The binder covers a mostly helical surface of ClpS, the ATP-dependent Clp protease adaptor from Planctomycetaceae, where hydrophobic and charged side chains lie side by side. All structures and binding outcomes here are computed predictions, not experimental measurements.

Target sequence: MIATPDVSEPEAQVRPKHRAEPSKTKPKKQPQYAVIVLNDDLHTYDYVIEALCRVCGHSVVSAYQLAKEVDETGRAIVWTGTLELAELKRDQLRGFGPDTYARQPVEFPLGVVIEPLPA

Starting minibinder, 87 residues: QDWRDLEFDDLTPEEKAEAVEEFKDALRQDWREEGGSDAEVDALSLKELEIFARVAARLAPDIPEEEASAAVRVIRRFLERVAARRQ

Backbone model:
């Protein structure tokens, strides 16, 4: 459940969470994209941590470090890969559901954008 | 039971302390596997640990044991013990 879906592209960045083993064959060279979570001051740490664990496969500790970075700096890269998978991750994070950790549920979607990484 | 509250009403203070330390040991194990230090886990406040426990509790029912992190496994066992005591 904290595990990410298997991806067809190599992970460009070291992740603090389990990922699929790389293929023995050399992967195709493709442009890399960052999935970026933006701070909004409404969603709880609990919610952001859970979303990062379920969608991006981060450990609880790693997801917490990312949530702190979002809170402290305004944004954090939470996943990298191909455009098609980045779009899936963005959509999954945006559509993760209401934040029910708060006593008053937050229905507003998590702010998530995609940016290309330098080749 | 309301998962958001994660109350330990059925546990003595000693049992709660043991549960907290078991969870921290699991977090250290998980974090070491990612290249992190024990000191980073040791610096966590009780409020931060409660956040981790609540999230792990939400994750635990949906993750197979063989895929679960140490922290999720500890929380799953804890929830099973609490459920057994309330029967």

Binder helix 3 runs across the target's Asp46, Ile49, Glu50, Cys53, Arg54, Val60 and Tyr64 and reaches its loop residues Thr100 and Tyr101. Helix 1 meets the target's Ser59, Val61, Ser62 and Gln65. Every mutation is in the binder and is applied to the baseline, the best design so far, which is initially the starting sequence.

## Design 1

The variant assessed combines Val55 to Ala, Asp62 to Glu and Glu67 to Lys, and its predicted binding is weaker than the baseline's. In helix 3, Val55 rests against target Asp46, Ile49 and Glu50, whereas Ala only grazes Ile49 and Val60, and the binder shifts. Glu62 keeps the salt bridge to target Arg54, and loop position 67 stays out of contact. Lost packing at 55 is a plausible cause, though not isolated.

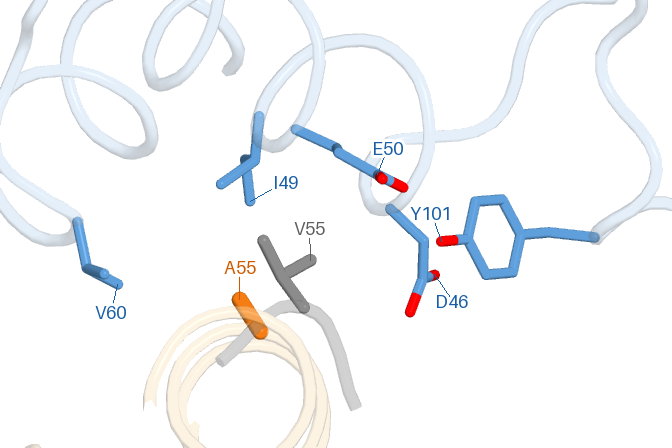
Val55 to Ala near target Asp46, Ile49 and Glu50, with the old side chain gray, the new one orange and target residues blue. Here and below, any dashes link polar atoms that lie close in one sampled model; a bond that most other predictions lack is treated as absent in the text.

## Design 2

Glu34 to Arg yields a much looser predicted binder. Both side chains hydrogen-bond from helix 1 to target Ser59, and Arg adds packing there as the pose moves. These contacts do not explain the loss, although the reversed charge may matter.

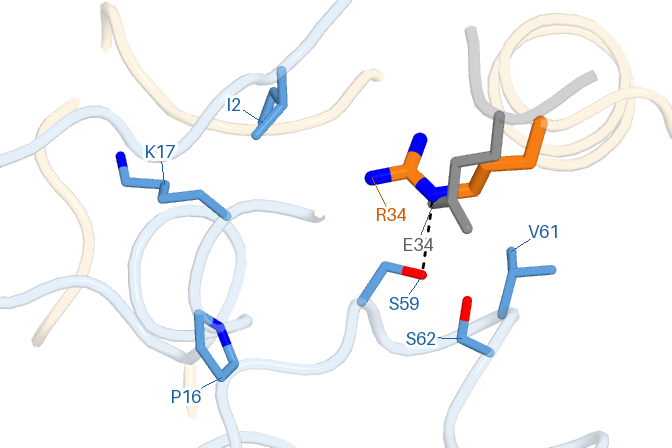
Glu34 to Arg with target Ser59, Val61 and Ser62.

## Design 3

On its own, Glu67 to Asp appears neutral for predicted binding and is not kept. The pose adjusts, but neither acidic side chain makes lasting contact from this loop.

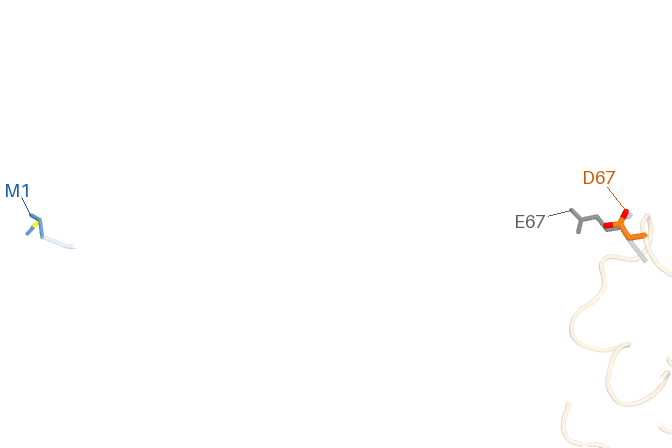
Glu67 to Asp with target Met1.

## Design 4

Per the model, Leu44 to Val, Arg54 to Tyr and Asp62 to Ile together probably lower affinity sharply. No reliable complex emerges. Loop residue 44 is marginal to the interface, but the other mutations remove salt bridges from binder Arg54 to target Asp46 and from binder Asp62 to target Arg54. Neither replacement can pair those charges.

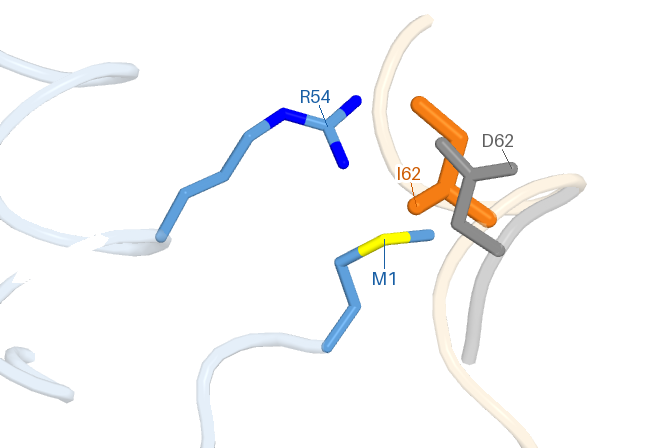
Asp62 to Ile with target Met1 and Arg54, the variant overlaid on the baseline pose.

## Design 5

With Leu44 to Val, Ile51 to Glu and Ile63 to Trp, predicted binding moves downward. Ile51 in helix 3 packs against target Asp46, and Glu puts a second negative charge there, probably causing repulsion. The pose shifts, while Val44 still only brushes target Tyr64 and loop position 63 remains unengaged.

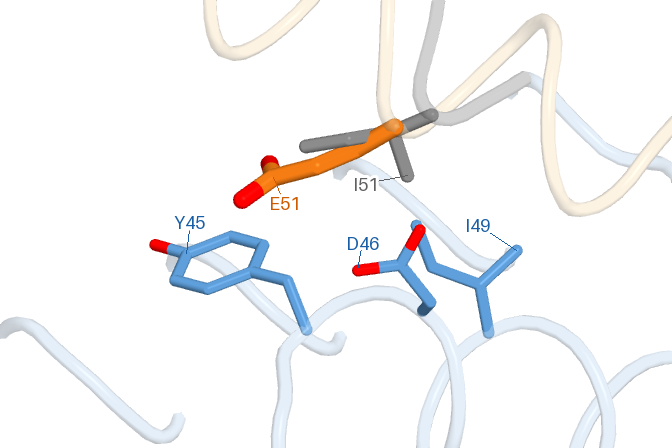
Ile51 to Glu with target Tyr45, Asp46 and Ile49.

## Design 6

For the Leu59 to Phe variant, predicted affinity falls. Both residues pack from helix 3 against target Cys53 and Arg54, but with Phe the binder moves and its Arg58 loses a backbone hydrogen bond with target Arg54. The ring may fit this site less well than the smaller, branched Leu.

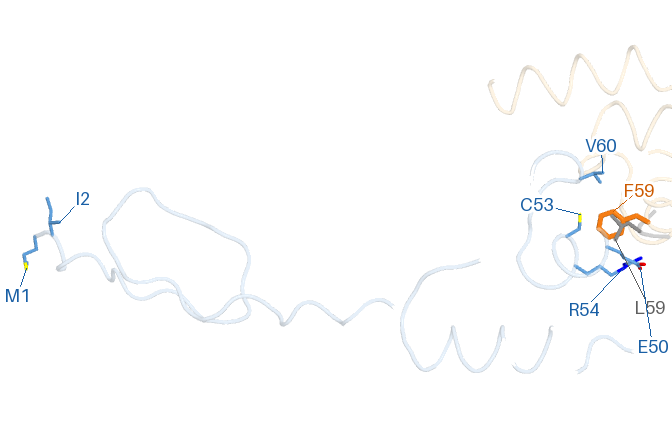
Leu59 to Phe with target Glu50, Cys53, Arg54 and Val60.

## Design 7

Here Leu44 to Ile, Arg58 to Gly and Leu59 to Glu are assessed, and predicted binding is far weaker. The model cannot place the binder with confidence. Baseline Arg58, in helix 3, forms a salt bridge with target Glu50, hydrogen-bonds to Thr100 and lies against Tyr101. Gly offers no side chain and tends to destabilize helices, while Glu59 introduces charge where Leu supplied nonpolar packing.

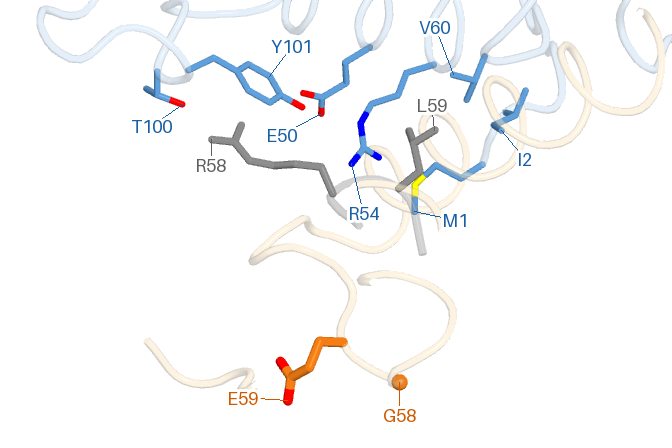
Arg58 to Gly and Leu59 to Glu with target Glu50, Arg54, Thr100 and Tyr101, the variant overlaid on the baseline pose.

## Design 8

Leu6 to Ile, Ala26 to Gly and Gly36 to Leu yield a tighter predicted binder, which becomes the baseline. None of these positions, 26 in helix 1 and the others in loops, holds a steady target contact. As the binder shifts, its Ile51 gains target Tyr45 and its Arg54 gains Tyr101, while its Trp31 leaves Ser62. The same changes occur in design 6, so contacts do not explain the improvement.

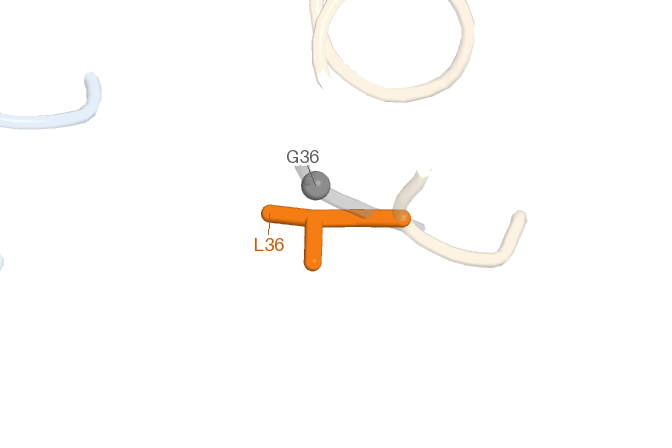
Gly36 to Leu, with no target residue near enough to be drawn.

## Design 9

Taken together, Phe52 to Leu, Arg58 to Gln and Leu59 to Tyr appear to disfavor predicted binding strongly. Leu52 preserves helix 3 packing against target Val60 and Tyr64, and Tyr59 adds a hydrogen bond to the target's Cys53 backbone. The shorter, neutral Gln58, however, loses the hydrogen bonds with target Arg54 and Thr100 and only skims Tyr101, which may outweigh that addition.

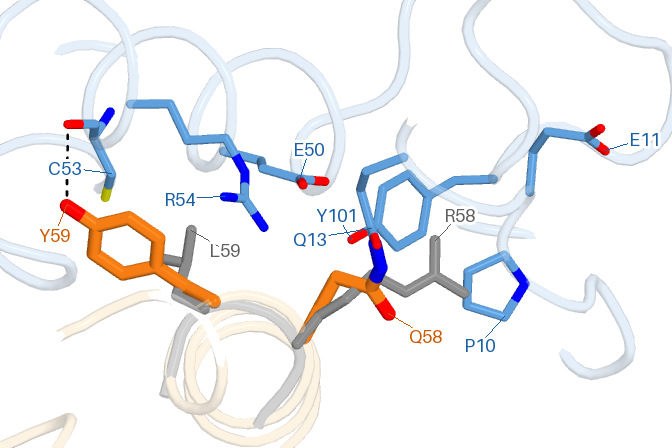
Arg58 to Gln and Leu59 to Tyr with target Glu50, Cys53, Arg54 and Tyr101, the old binder overlaid on the new pose.

## Design 10

According to the model, Asp62 to Trp probably lowers affinity greatly. The salt bridge from helix 3 to target Arg54 disappears, Trp finds no lasting partner, and binder Arg58 loses its backbone hydrogen bond with that same arginine. This single mutation suggests that the charge pair anchors this end of the helix.

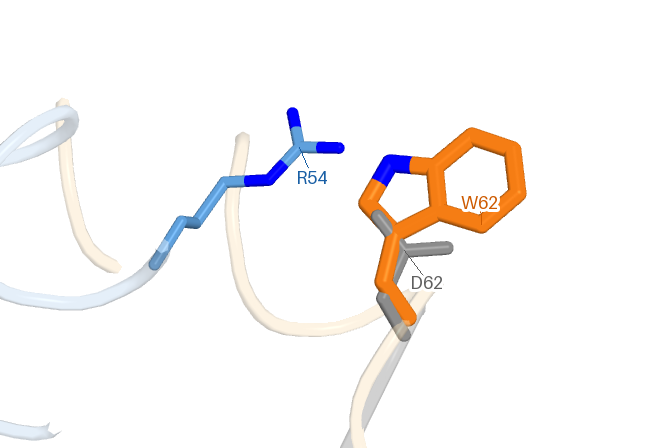
Asp62 to Trp with target Arg54.

## Design 11

With Ile51 to Val, Arg54 to Pro and Leu59 to Ala, predicted binding moves steeply downward. No dependable pose is found. Pro cannot pair with target Asp46 and probably distorts helix 3, while Val and Ala offer less surface to target Tyr45 and Cys53, respectively.

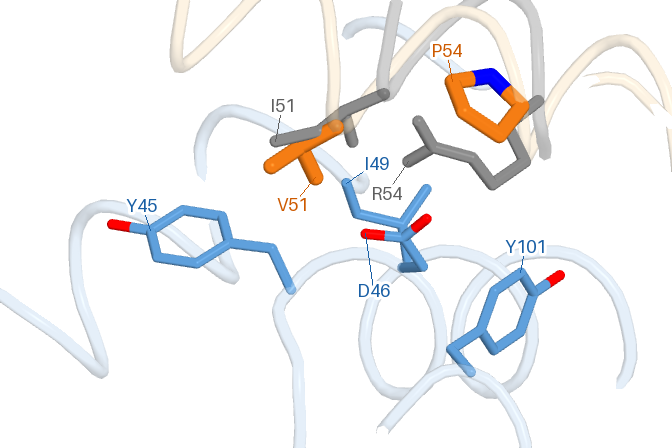
Ile51 to Val and Arg54 to Pro with target Tyr45, Asp46, Ile49 and Tyr101.

## Design 12

For the Ala71 to Met variant, predicted affinity rises, and this design becomes the baseline. Ala in helix 4 has no steady contact, whereas the long, flexible Met reaches target Val60. The added hydrophobic packing probably accounts for the gain, even though binder Glu48 stops packing against target Tyr64 and keeps only its hydrogen bond.

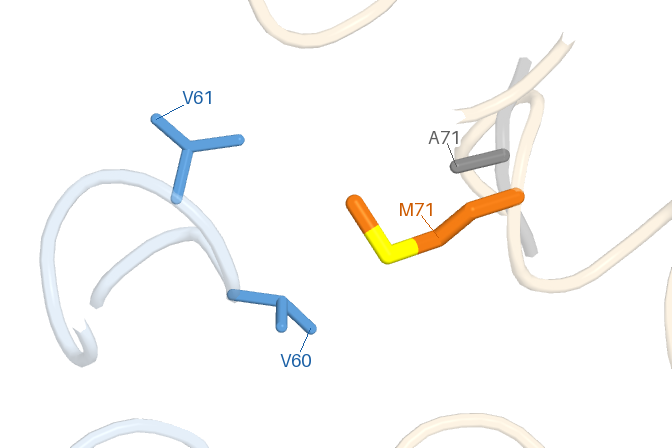
Ala71 to Met with target Val60 and Val61.

## Design 13

The next variant carries Leu44 to Glu, Ile51 to Val and Arg54 to Asn, and its predicted binding is much weaker. Asn54 still touches target Tyr101 but cannot form the salt bridge to Asp46. Val51 loses target Tyr45, Glu44 makes no steady contact, and binder Arg58 leaves target Glu50. Weaker engagement of this acidic region is a likely cause.

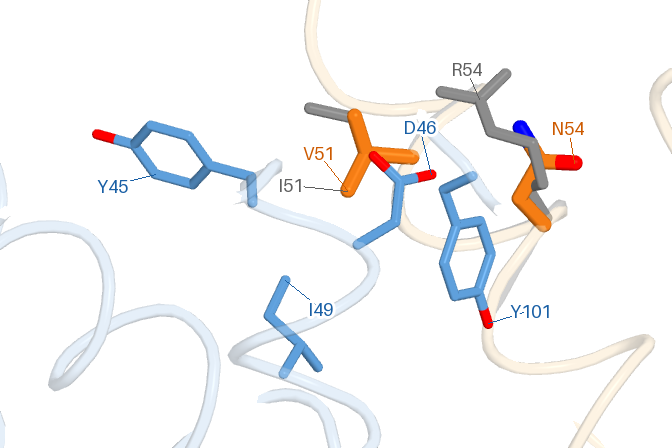
Ile51 to Val and Arg54 to Asn with target Tyr45, Asp46, Ile49 and Tyr101.

## Design 14

Leu36 to Asn, Arg58 to Phe and Met71 to Tyr yield a far looser predicted binder. Leu36, which packs against target Gln65 in the current baseline, gives way to a glancing contact. Phe58 retains the backbone hydrogen bond but loses target Glu50, Thr100 and Tyr101, and the rigid Tyr71 misses Val60. Any of these losses could contribute.

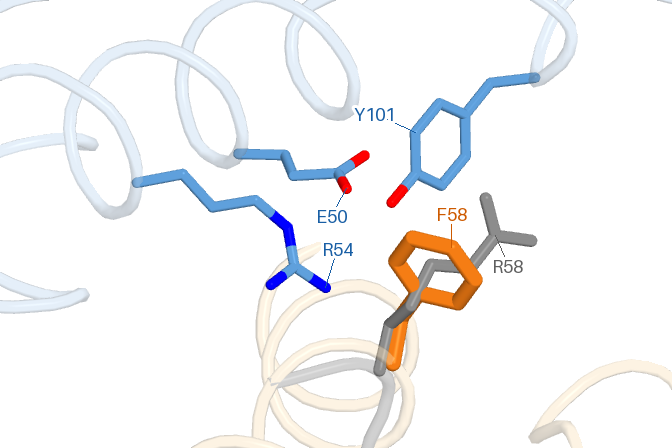
Arg58 to Phe with target Glu50, Arg54 and Tyr101, the old binder overlaid on the new pose.

## Design 15

As a set, Trp31 to Phe, Leu44 to Phe and Val55 to Ala appear to disfavor predicted binding. The smaller ring at 31 in helix 1 loses target Val61 and Tyr64, and Ala55 trades Asp46, Ile49 and Glu50 for Val60. Phe44 reaches target Val61 in the shifted pose, but binder Ile51 leaves target Tyr45 and Asp46. The new packing apparently does not replace the old.

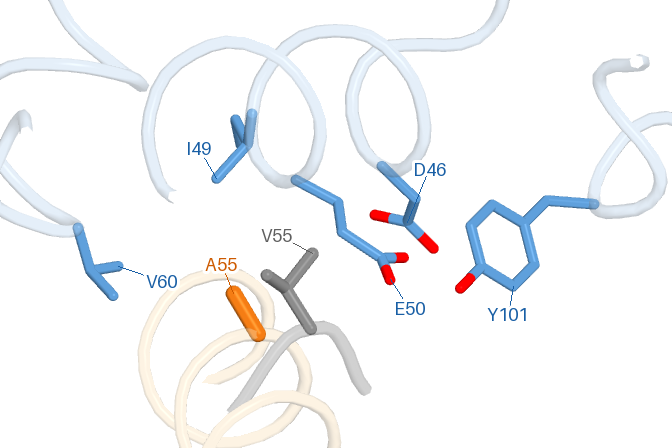
Val55 to Ala with target Asp46, Ile49, Glu50 and Val60.

## Design 16

Per the model, Leu44 to Tyr, Phe52 to Ile and Arg54 to Glu probably reduce affinity substantially. Glu54 replaces the salt bridge to target Asp46 with a like-charge approach, and Ile52 loses target Val60. Tyr44 gains packing on target Tyr64 and binder Glu48 pairs with target Lys68, but these seem insufficient compensation.

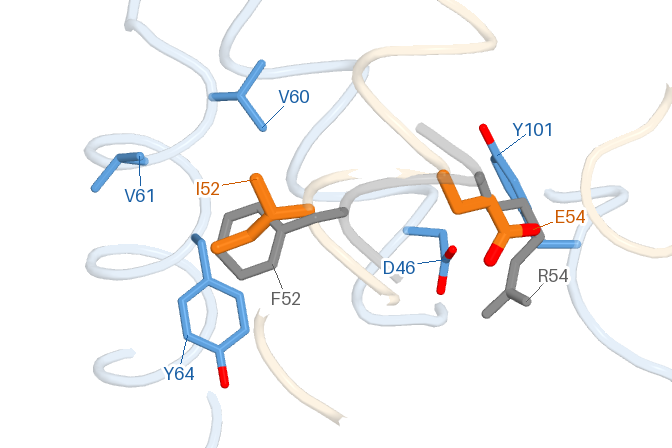
Phe52 to Ile and Arg54 to Glu with target Asp46, Val60, Tyr64 and Tyr101.

## Design 17

With Glu48 to Leu, Arg58 to Lys and Leu59 to Tyr, predicted binding heads sharply downward. Leu48 in helix 3 exchanges a hydrogen bond to target Tyr64 for packing, and Tyr59 keeps Leu's partners. Lys58 forms a salt bridge with target Glu50 but loses Arg54, Thr100 and Tyr101, suggesting that positive charge alone cannot replace arginine's broad guanidinium group.

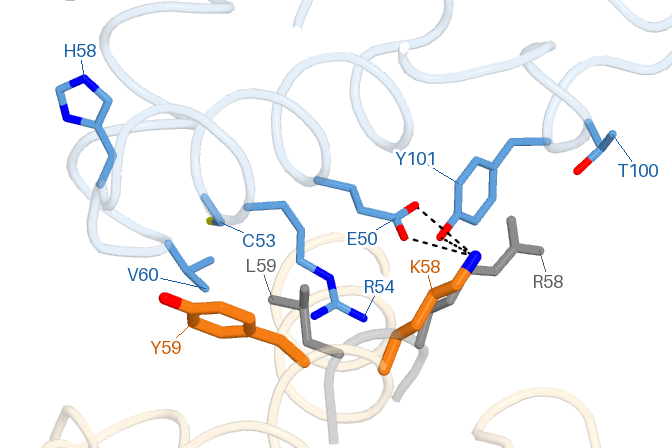
Arg58 to Lys and Leu59 to Tyr with target Glu50, Cys53, Arg54, Thr100 and Tyr101.

## Design 18

For the variant with Leu44 to Glu, Phe52 to Tyr and Leu59 to Met, predicted affinity falls steeply. Tyr52 adds target Val61, Met59 adds target Glu50, and Glu44 stays peripheral, while binder Trp31 loses target Tyr64. The contacts give no clear reason for so large a drop.

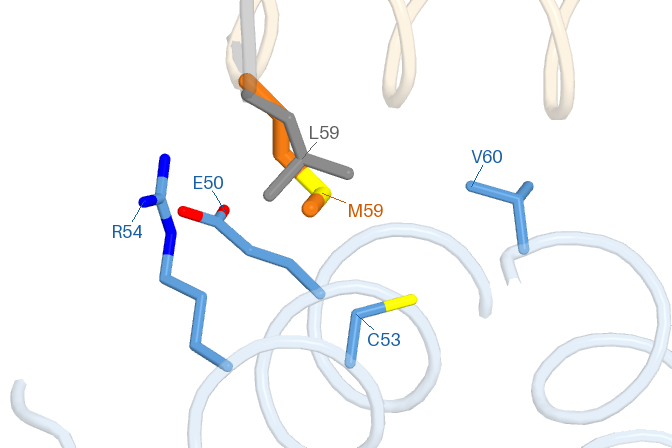
Leu59 to Met with target Glu50, Cys53, Arg54 and Val60.

## What the predictions favor

The best design is design 12, which carries Leu6 to Ile, Ala26 to Gly, Gly36 to Leu and Ala71 to Met. Its interface is modelled with confidence, and its predicted binding is far stronger than the starting binder's.

Final sequence: QDWRDIEFDDLTPEEKAEAVEEFKDGLRQDWREEGLSDAEVDALSLKELEIFARVAARLAPDIPEEEASAMVRVIRRFLERVAARRQ

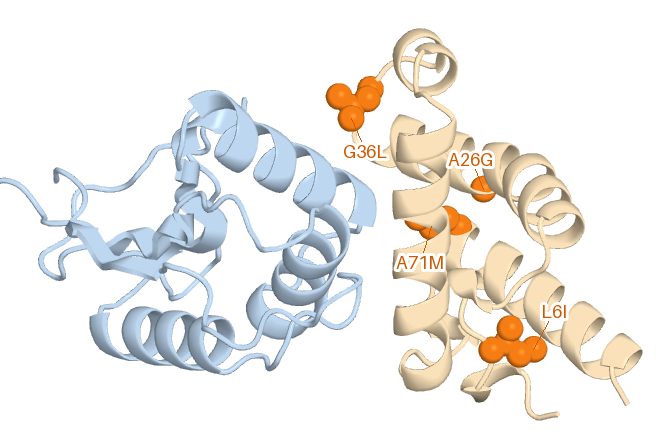
The final complex, with the target pale blue, the binder pale orange and side chains that differ from the start as orange spheres.

The predictions favor a helix 3 that complements the target's charges: binder Arg54 opposite Asp46, Asp62 opposite the target's Arg54, and Arg58 spanning Glu50, Thr100 and Tyr101. Among these, nonpolar binder residues supply the packing: Ile51 on Tyr45, Phe52 on Val60 and Tyr64, Val55 on Ile49, and Leu59 on Cys53. Around this helix, the binder's Met71 reaches Val60, Trp31 covers Val61 and Tyr64, and Leu36 meets Gln65, while Glu34 and Glu48 hydrogen-bond to Ser59 and Tyr64, respectively.

Single mutations support Glu over Arg at 34, Leu over Phe at 59, Asp over Trp at 62 and Met over Ala at 71. The other preferences rest on combined mutations and are less certain. The predictions argue against acidic side chains beside target Asp46, smaller residues at binder positions 31, 51 and 55, any tested replacement for binder Arg54 or Arg58, and Pro or Gly within helix 3.